The surface covered by this antibody Fv was a helical face of the MT0933-like antitoxin protein from Actinomycetes, where hydrophobic side chains lay among lysines and an arginine. The structures were computed, and each reported shift in binding was a model's assessment of a predicted interface, with nothing measured.

Target sequence: MGIADSFKEMADKAVDKLGGTDKAKEAVETAGDKVDERTGGKYAGQVDKGQEMARDHLERNRDDRTA

Starting design: VH: QVQLPESGPRLVKPSETLSLTCSVSGESINNYKYYWTWIRQHPGKGLEWIGNIDFSGDTDYSPSLKTRLTISIDTSKNQFYLRLNSATAADTAVYYCARGDGELELLPLGPDGMDVWGQGTTVTVSS VL: DIVMTQSPLSLPVTPGEPASISCRSSQSLVNIFGENLVDWYLQKPGQSPQLLIYLASNRFSGVPDRFSGSGSGTYFTLKISRVEAEDVGVYYCMQSLQLPPTFGQGTKVEIK

Predicted complex (target, then binder):
Amino acid sequence: MGIADSFKEMADKAVDKLGGTDKAKEAVETAGDKVDERTGGKYAGQVDKGQEMARDHLERNRDDRTA
Amino acid sequence: QVQLPESGPRLVKPSETLSLTCSVSGESINNYKYYWTWIRQHPGKGLEWIGNIDFSGDTDYSPSLKTRLTISIDTSKNQFYLRLNSATAADTAVYYCARGDGELELLPLGPDGMDVWGQGTTVTVSS
Amino acid sequence: DIVMTQSPLSLPVTPGEPASISCRSSQSLVNIFGENLVDWYLQKPGQSPQLLIYLASNRFSGVPDRFSGSGSGTYFTLKISRVEAEDVGVYYCMQSLQLPPTFGQGTKVEIK
């Protein structure tokens, strides 16, 4: 499982724990910043991709529920 | 300044339930950044992890204690709790509560360690 | 469970001299980012444990620079460059890669 896939998995946990898509999106943003800080930006491209995938995943699940 | 005092009965009879409270001060326990941990130390021996709980009530338990163990949280009182059923002499120990970085549990990163510990409370299980 | 084995278990020291404690794990402690999930704690006499080193080599805030951690995979070392009287106590390594987190047996450092 790669770094980008880890963000999608984390996003699912965050929705459950934080009680909503908007809070989970904020956590995804914060998580990426923390990974970059701790790794010195070594994985910045993978982090950016993972954040994008996680945000898209979260919005798709929200829209599915309302649609 | 964050403090984690432990409290509860110091003497527990065999077969009864060991119950402890960790009272968190200096910050809200309702915070996804942290997880809250119980650790014990048997007389003259090393440290043993018991389990942890996060703000939402999700727990992880030591496999050796899991069948007797309940950890719970009350965010309105800023406290979390340890209940260990069917106590035996082997449960005699100093019990600590500690704070760890729970934000990293949501991430694929490793934790930053347990940076705040209570002072410890001694529980003796004896007739 | 991952077994953490410390050596030595007892370490008498002379103030001003270096000290070294090792910790070996029964399996690799490296995660997908290449981080080694090992902490070091010091329990001074009559006190609760305190964090010294996290992620094998990072000093926790306020820890003197005479303390250093190193190692990778299954073998880790805590070094004290010049031991002071306040450094006495029991040192524990702990792995946090897998549940349950597990501690080494402890290394008692005391003034000889």

Binder residues carry the prefix H: or L: and are numbered sequentially along each chain; target residues have no prefix. At the start, CDR-H3 lay across Ser6, Met10, Lys13 and the stretch from Ala31 to Arg38, making salt bridges with Lys34 and Arg38. CDR-H1 and CDR-H2 covered Lys17 and Leu18, while the light chain reached Ile3, Val35, Arg38 and Tyr43.

The first step, H:Y32R/G110R, scored below the starting design. H:Tyr32 had rested against Leu18, and the backbone of H:Gly110 had hydrogen-bonded to Arg38. Two added positive charges may have suited this basic surface poorly, but the complex could not be modelled reliably enough to tell.

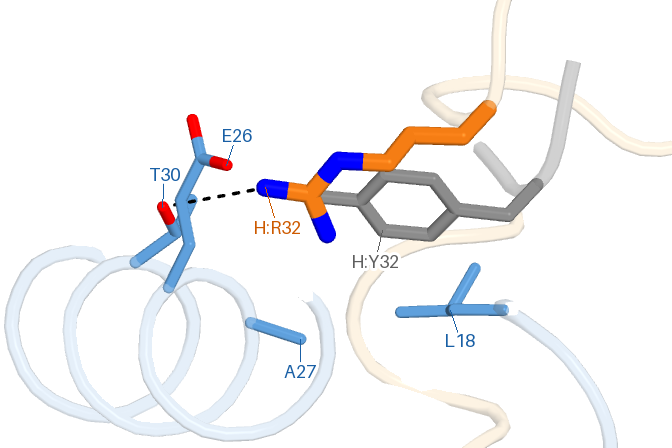
H:Y32R near Leu18, Ala27 and Thr30, with the old side chain in gray, the new one in orange and target residues in blue. The close-ups each come from a single predicted structure, whose polar contacts are dashed; the text follows the consensus of the predictions, so the two can differ.

With H:D58W/L104Q/L109W, predicted affinity fell sharply. The changes removed the aspartate that paired with Lys17 and put a bulky indole where H:Leu109 had fitted against Lys34, Val35 and Arg38. H:Leu104 had no consistent contact to lose. No dependable binding geometry emerged, so the cost could not be apportioned.

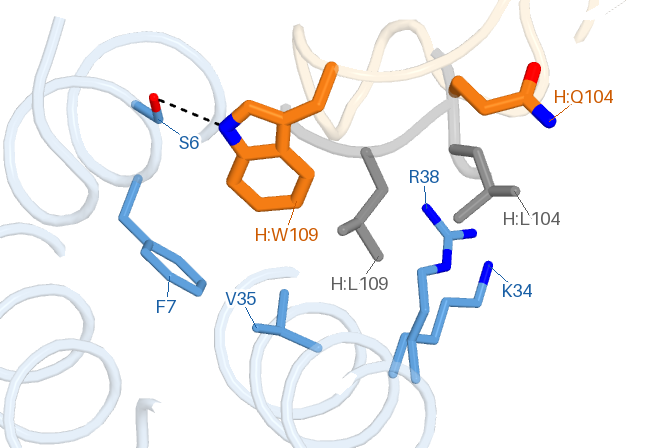
H:L109W and H:L104Q with Ser6, Phe7, Lys34, Val35 and Arg38.

H:L106G/L109P also scored below the start. Glycine left no side chain to cover Met10 and Lys13 as H:Leu106 had, and proline constrained the backbone near Arg38. Either could have unsettled CDR-H3, though the placement of this variant was uncertain.

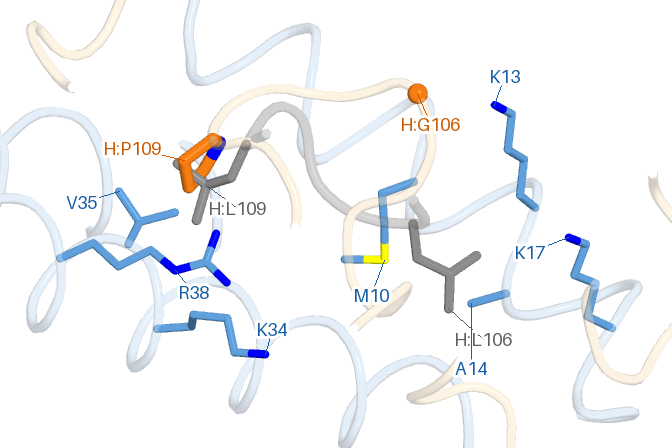
H:L109P and H:L106G with Met10, Lys13, Val35 and Arg38.

The next step, H:Y32F/G110P/D112G, lowered predicted affinity. It kept an aromatic ring at the position facing Leu18, but stiffened the backbone that bonded to Arg38 and deleted the carboxylate bridging Lys34 and Arg38. Weaker polar anchoring was a plausible cause, with no trustworthy structure to confirm it.

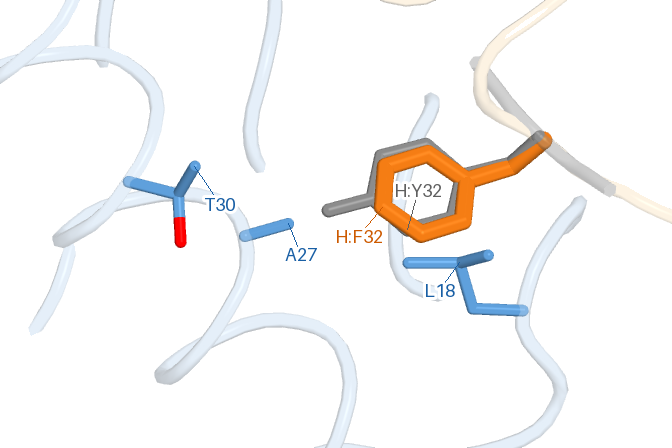
H:Y32F beside Leu18, Ala27 and Thr30.

H:L106M/L109A scored far above the start and became the running best. H:Met106 kept the contacts with Met10 and Lys13 and added Ala14. H:Ala109 gave up the leucine's packing but hydrogen-bonded to Arg38 through its backbone. Elsewhere, H:Tyr32 and H:Glu103 gained hydrogen bonds to Thr30, H:Glu103 lost its salt bridge with Lys34, and H:Leu104 replaced H:Leu107 against Ala31. The loop appeared to have reseated, perhaps because alanine needed less room.

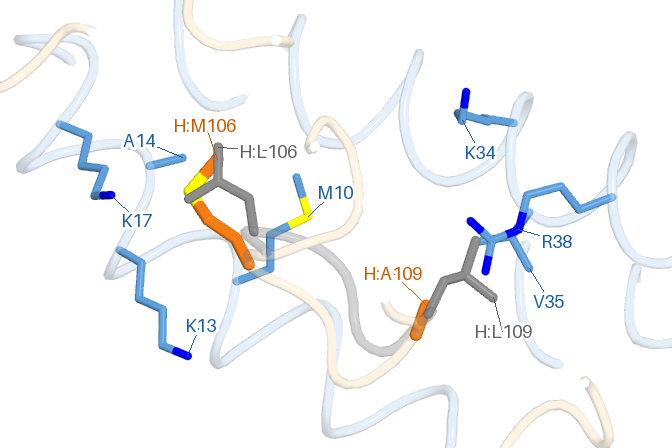
H:L106M and H:L109A with Met10, Lys13, Ala14, Val35 and Arg38.

Predicted affinity dropped steeply when H:F55I/G110F and L:N31Y were added. H:Phe55 had lain against Lys17 and Leu18, H:Gly110 had bonded to Arg38, and L:Asn31 had only grazed that arginine. Two new rings may have crowded Arg38, but the model found no convincing arrangement of the complex.

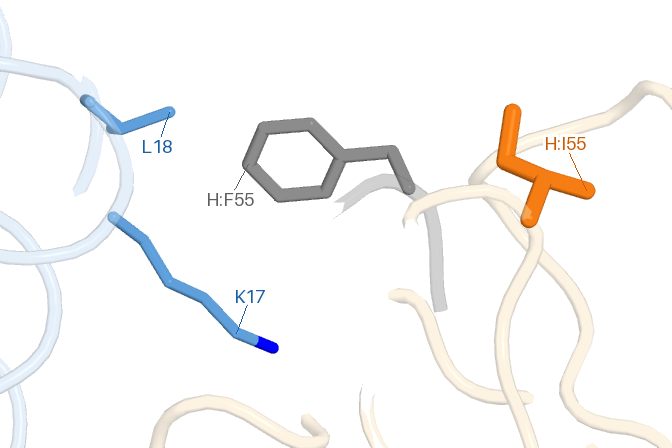
H:F55I next to Lys17 and Leu18.

L:F33Y alone scored far below the running best. The tyrosine retained the phenylalanine's contacts with Ile3 and Val35 and its backbone hydrogen bond to Tyr43, but no longer packed against Tyr43. H:Tyr32 also lost touch with Ala27. The added hydroxyl was probably hard to accommodate in this largely nonpolar site.

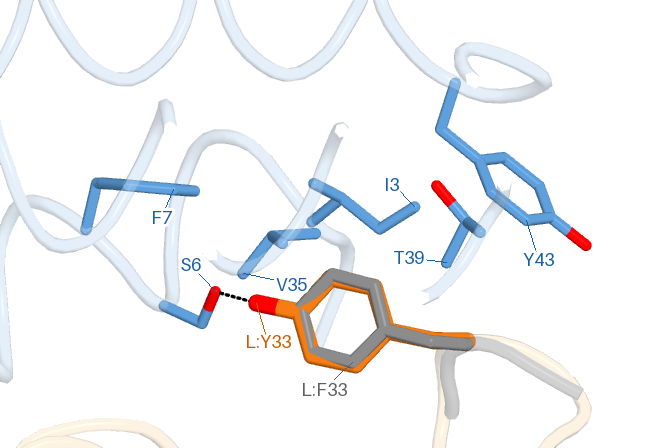
L:F33Y among Ile3, Phe7, Val35 and Tyr43.

H:D101N/L107Y brought a large fall in predicted affinity. The neutral asparagine lost the aspartate's salt bridge with Lys34, and the tyrosine merely brushed Ser6 and Met10, where leucine had nestled against both of them and Phe7. The two hydrogen bonds to Thr30 disappeared as well. Lost charge pairing and poorer fit could each have contributed.

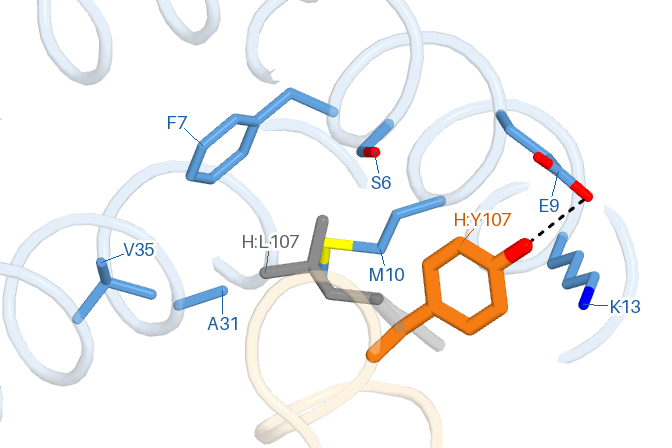
H:L107Y with Ser6, Phe7 and Met10.

The combination of H:P111I and L:I32R/E35M scored below the running best. L:Arg32 exchanged packing on Ile3 for a hydrogen bond to Ser6. L:Met35 touched Val35 and Thr39 but could not replace the glutamate's salt bridge with Arg38, and H:Ile111 lost the proline's faint contact there. New contacts elsewhere, including a salt bridge from H:Glu103 to Lys34, apparently did not offset these losses and the withdrawal of H:Leu104 from Ala31 and Val35.

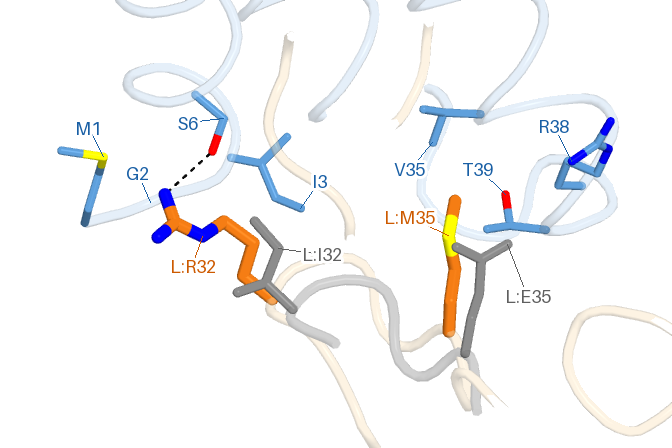
L:I32R and L:E35M with Ile3, Ser6, Val35, Arg38 and Thr39.

For H:D101Q with L:I32D, predicted affinity fell a long way. Glutamine still reached Lys34, but offered a neutral hydrogen bond in place of a salt bridge. The aspartate made no lasting contact where isoleucine had touched Ile3, and H:Glu103 let go of Thr30 and Lys34. Both amides tried at H:101 had thus accompanied large losses, suggesting that the charge mattered, although neither was tested alone.

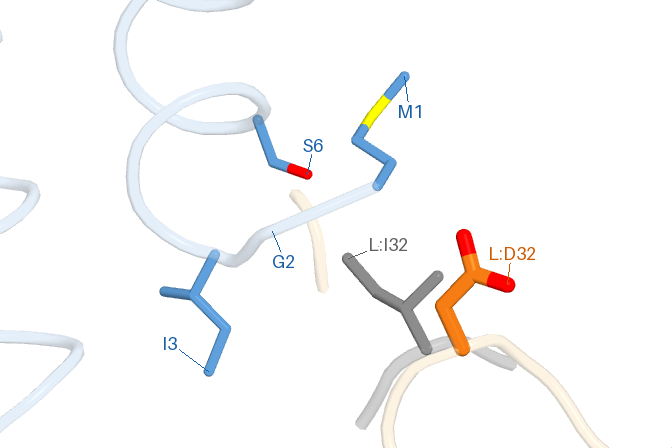
L:I32D near Ile3 and Ser6.

H:M106V together with L:G34V scored well below the running best. A short, branched side chain replaced the methionine that had spanned Met10, Lys13 and Ala14, and another replaced a glycine at the edge of Tyr43. Lost reach or backbone strain might have been responsible; the modelled complex was too uncertain to decide.

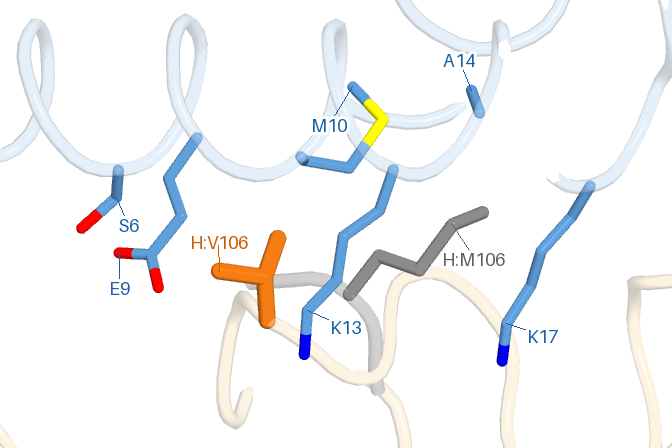
H:M106V with Met10, Lys13 and Ala14.

The single change H:A109D cut predicted affinity heavily. Although a carboxylate near Arg38 might seem complementary, it found no stable partner. The backbone hydrogen bonds from H:109 and H:Gly110 to Arg38 both vanished, as did the salt bridge between H:Asp112 and Lys34. This part of the loop seemed to depend on close backbone approach, which the aspartate disturbed.

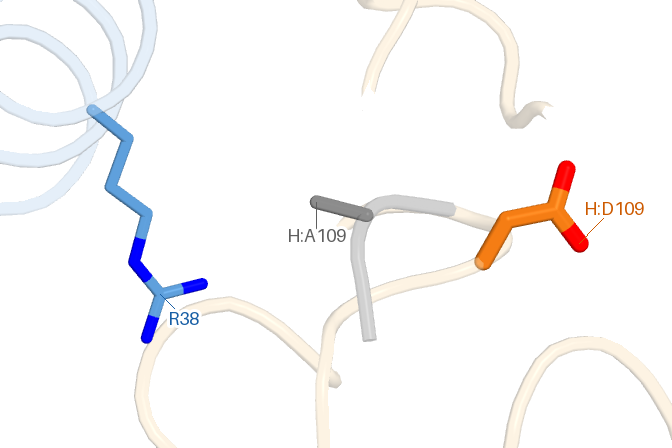
H:A109D beside Arg38.

H:Y32G likewise scored far below the running best. The tyrosine had packed against Leu18 and Ala27 while hydrogen-bonding to Thr30, whereas glycine kept only a marginal contact with Leu18. H:Glu103 also traded its bond to Thr30 for a salt bridge with Lys34. The ring and hydroxyl probably supported their neighbors as well as making contacts of their own.

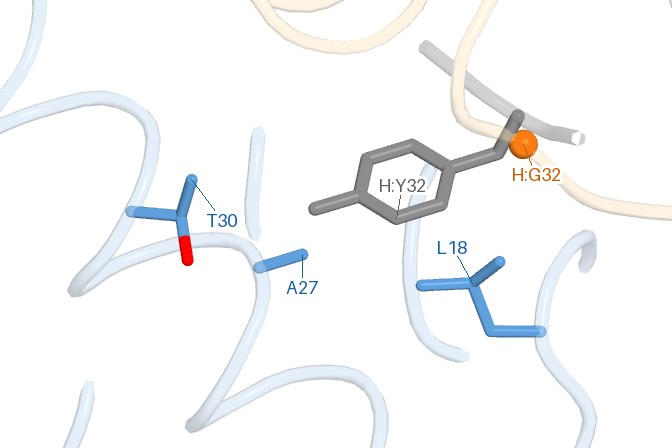
H:Y32G with Leu18, Ala27 and Thr30.

With L:N58R, predicted affinity rose, and the variant became the running best. The asparagine in CDR-L2 had made no regular contact with the target. The longer arginine formed a salt bridge with Glu37, hydrogen-bonded to the backbone of Glu37 and Arg38, and packed along Arg38. A positive charge presumably suited this spot because it could reach an acidic partner at the rim.

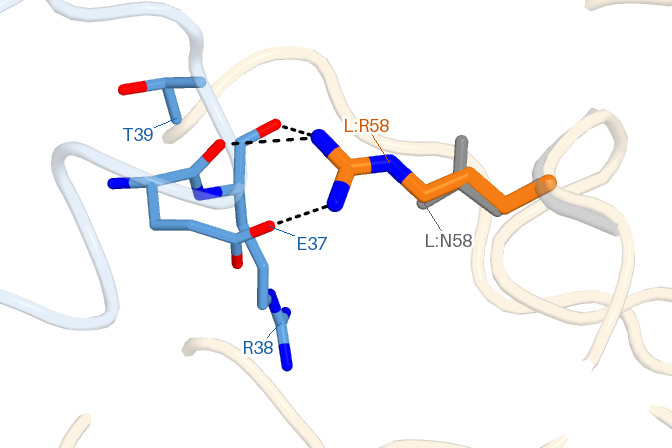
L:N58R with Glu37, Arg38 and Thr39.

H:G110E scored far below this new running best. The position kept its own backbone hydrogen bond to Arg38, but the glutamate added no salt bridge. H:Ala109 lost its bond to Arg38, and both bonds to Thr30 broke. Along with the earlier arginine, proline and phenylalanine variants, this suggested that the loop relied on glycine's small size or conformational freedom.

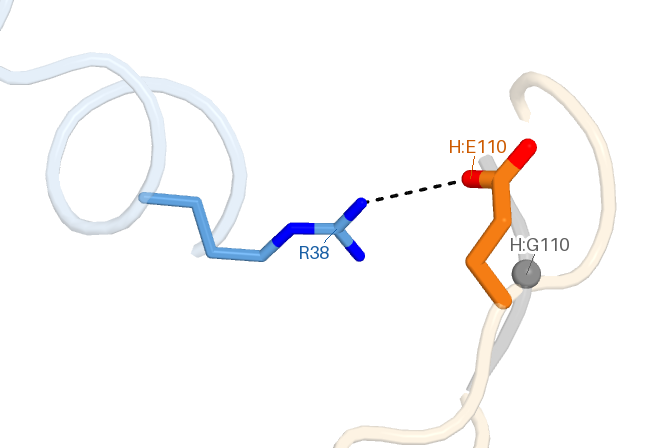
H:G110E next to Arg38.

A large drop in predicted affinity followed H:D60K/A109V. H:60 had no persistent target contact as either residue. H:Val109 touched Val35 but forfeited the backbone bond to Arg38, and the Thr30 hydrogen bonds and the packing of H:Leu104 on Ala31 went too. The pattern resembled the starting design with leucine at H:109, pointing to excess bulk, though an indirect effect of the lysine remained possible.

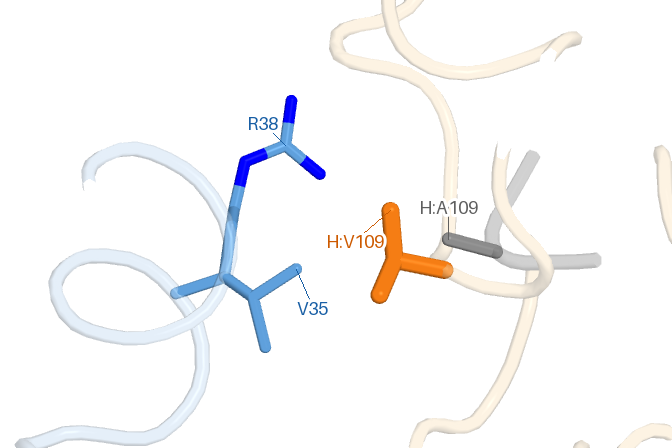
H:A109V with Val35 and Arg38.

H:T59A/M106L/P108D scored above the running best and was carried forward. H:Asp108 exchanged the proline's contact with Ser6 for a salt bridge with Lys13, despite lying near the like-charged Glu9. The restored H:Leu106 covered Met10 and Lys13 and touched Lys17 instead of Ala14, while H:59 stayed out of contact. H:Ser56 gained a hydrogen bond to Lys17 and H:Glu103 one to the backbone of Ala31, although L:Ile32 left Ile3. The new ion pair was a plausible source of the gain, but was not isolated.

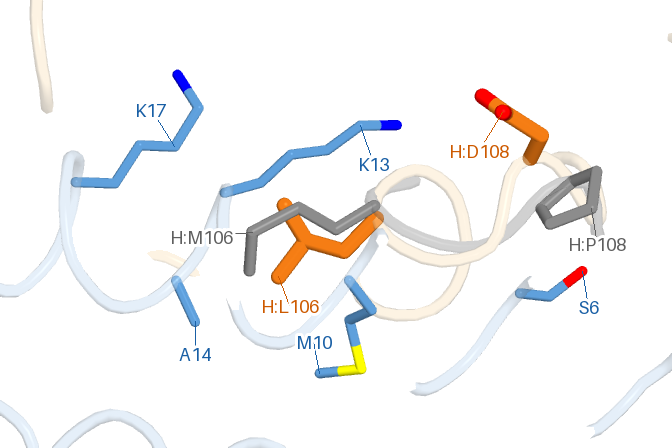
H:M106L and H:P108D with Ser6, Met10, Lys13, Ala14 and Lys17.

H:L104N sent predicted affinity far below that of the running best. The leucine had by then settled against Ala31, Lys34, Val35 and Arg38, and asparagine retained only Lys34. L:Phe33 also lost its packing on Thr39 and Tyr43. A polar amide was probably a poor match for a patch built from small nonpolar residues and the aliphatic stems of basic ones.

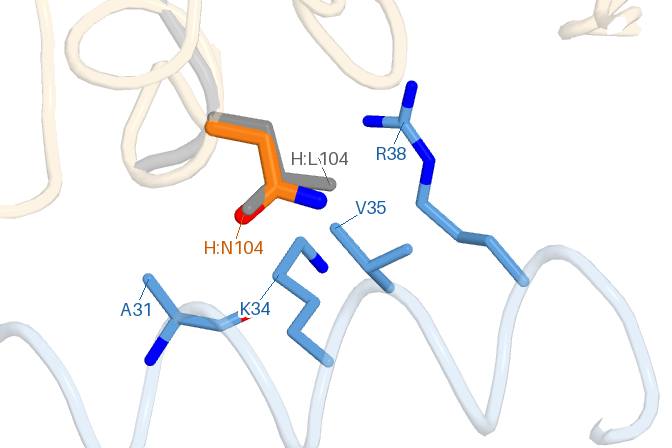
H:L104N with Ala31, Lys34, Val35 and Arg38.

The best design overall therefore carried H:T59A/P108D/L109A and L:N58R, with H:106 back at leucine. It scored far above the start, and its interface was predicted with confidence.

Final design: VH: QVQLPESGPRLVKPSETLSLTCSVSGESINNYKYYWTWIRQHPGKGLEWIGNIDFSGDADYSPSLKTRLTISIDTSKNQFYLRLNSATAADTAVYYCARGDGELELLDAGPDGMDVWGQGTTVTVSS VL: DIVMTQSPLSLPVTPGEPASISCRSSQSLVNIFGENLVDWYLQKPGQSPQLLIYLASRRFSGVPDRFSGSGSGTYFTLKISRVEAEDVGVYYCMQSLQLPPTFGQGTKVEIK

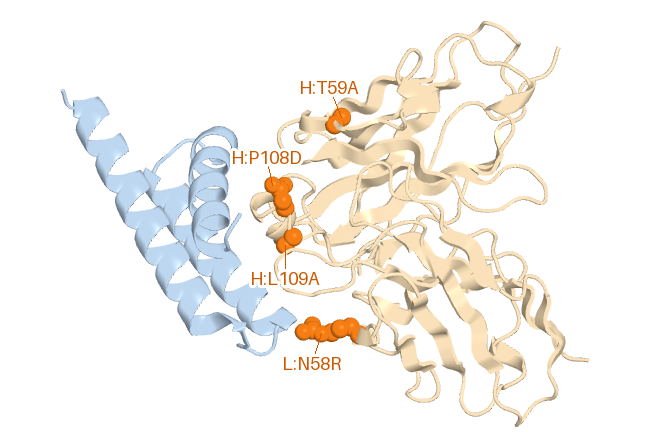
The whole final complex, with the target in pale blue, the binder in pale orange and the side chains that differ from the start as orange spheres.

Taken together, the predictions favored hydrophobic cover along the helices: leucine at H:104 over Ala31 and Val35, leucine or methionine at H:106 and leucine at H:107 around Met10, and phenylalanine at L:33 against Ile3, Val35 and Tyr43. Tyrosine at H:32 supplied both packing on Leu18 and a hydrogen bond to Thr30. Around these, the preferred designs paired charges, with acids at H:54 and H:58 for Lys17, at H:101 and H:112 for Lys34, at H:112 and L:35 for Arg38, and at H:108 for Lys13, plus arginine at L:58 for Glu37. Several of these preferences rested on retained contacts or combined changes, and were less certain than those tested singly.

Beside Arg38, the predictions favored alanine at H:109 and glycine at H:110, which let the backbone make the hydrogen bonds. They argued against bulk or charge at those two positions, even a seemingly complementary acid, and against polar groups at H:104 and L:33, removal of the H:32 ring, or neutralizing the acids that held Lys34 and Arg38.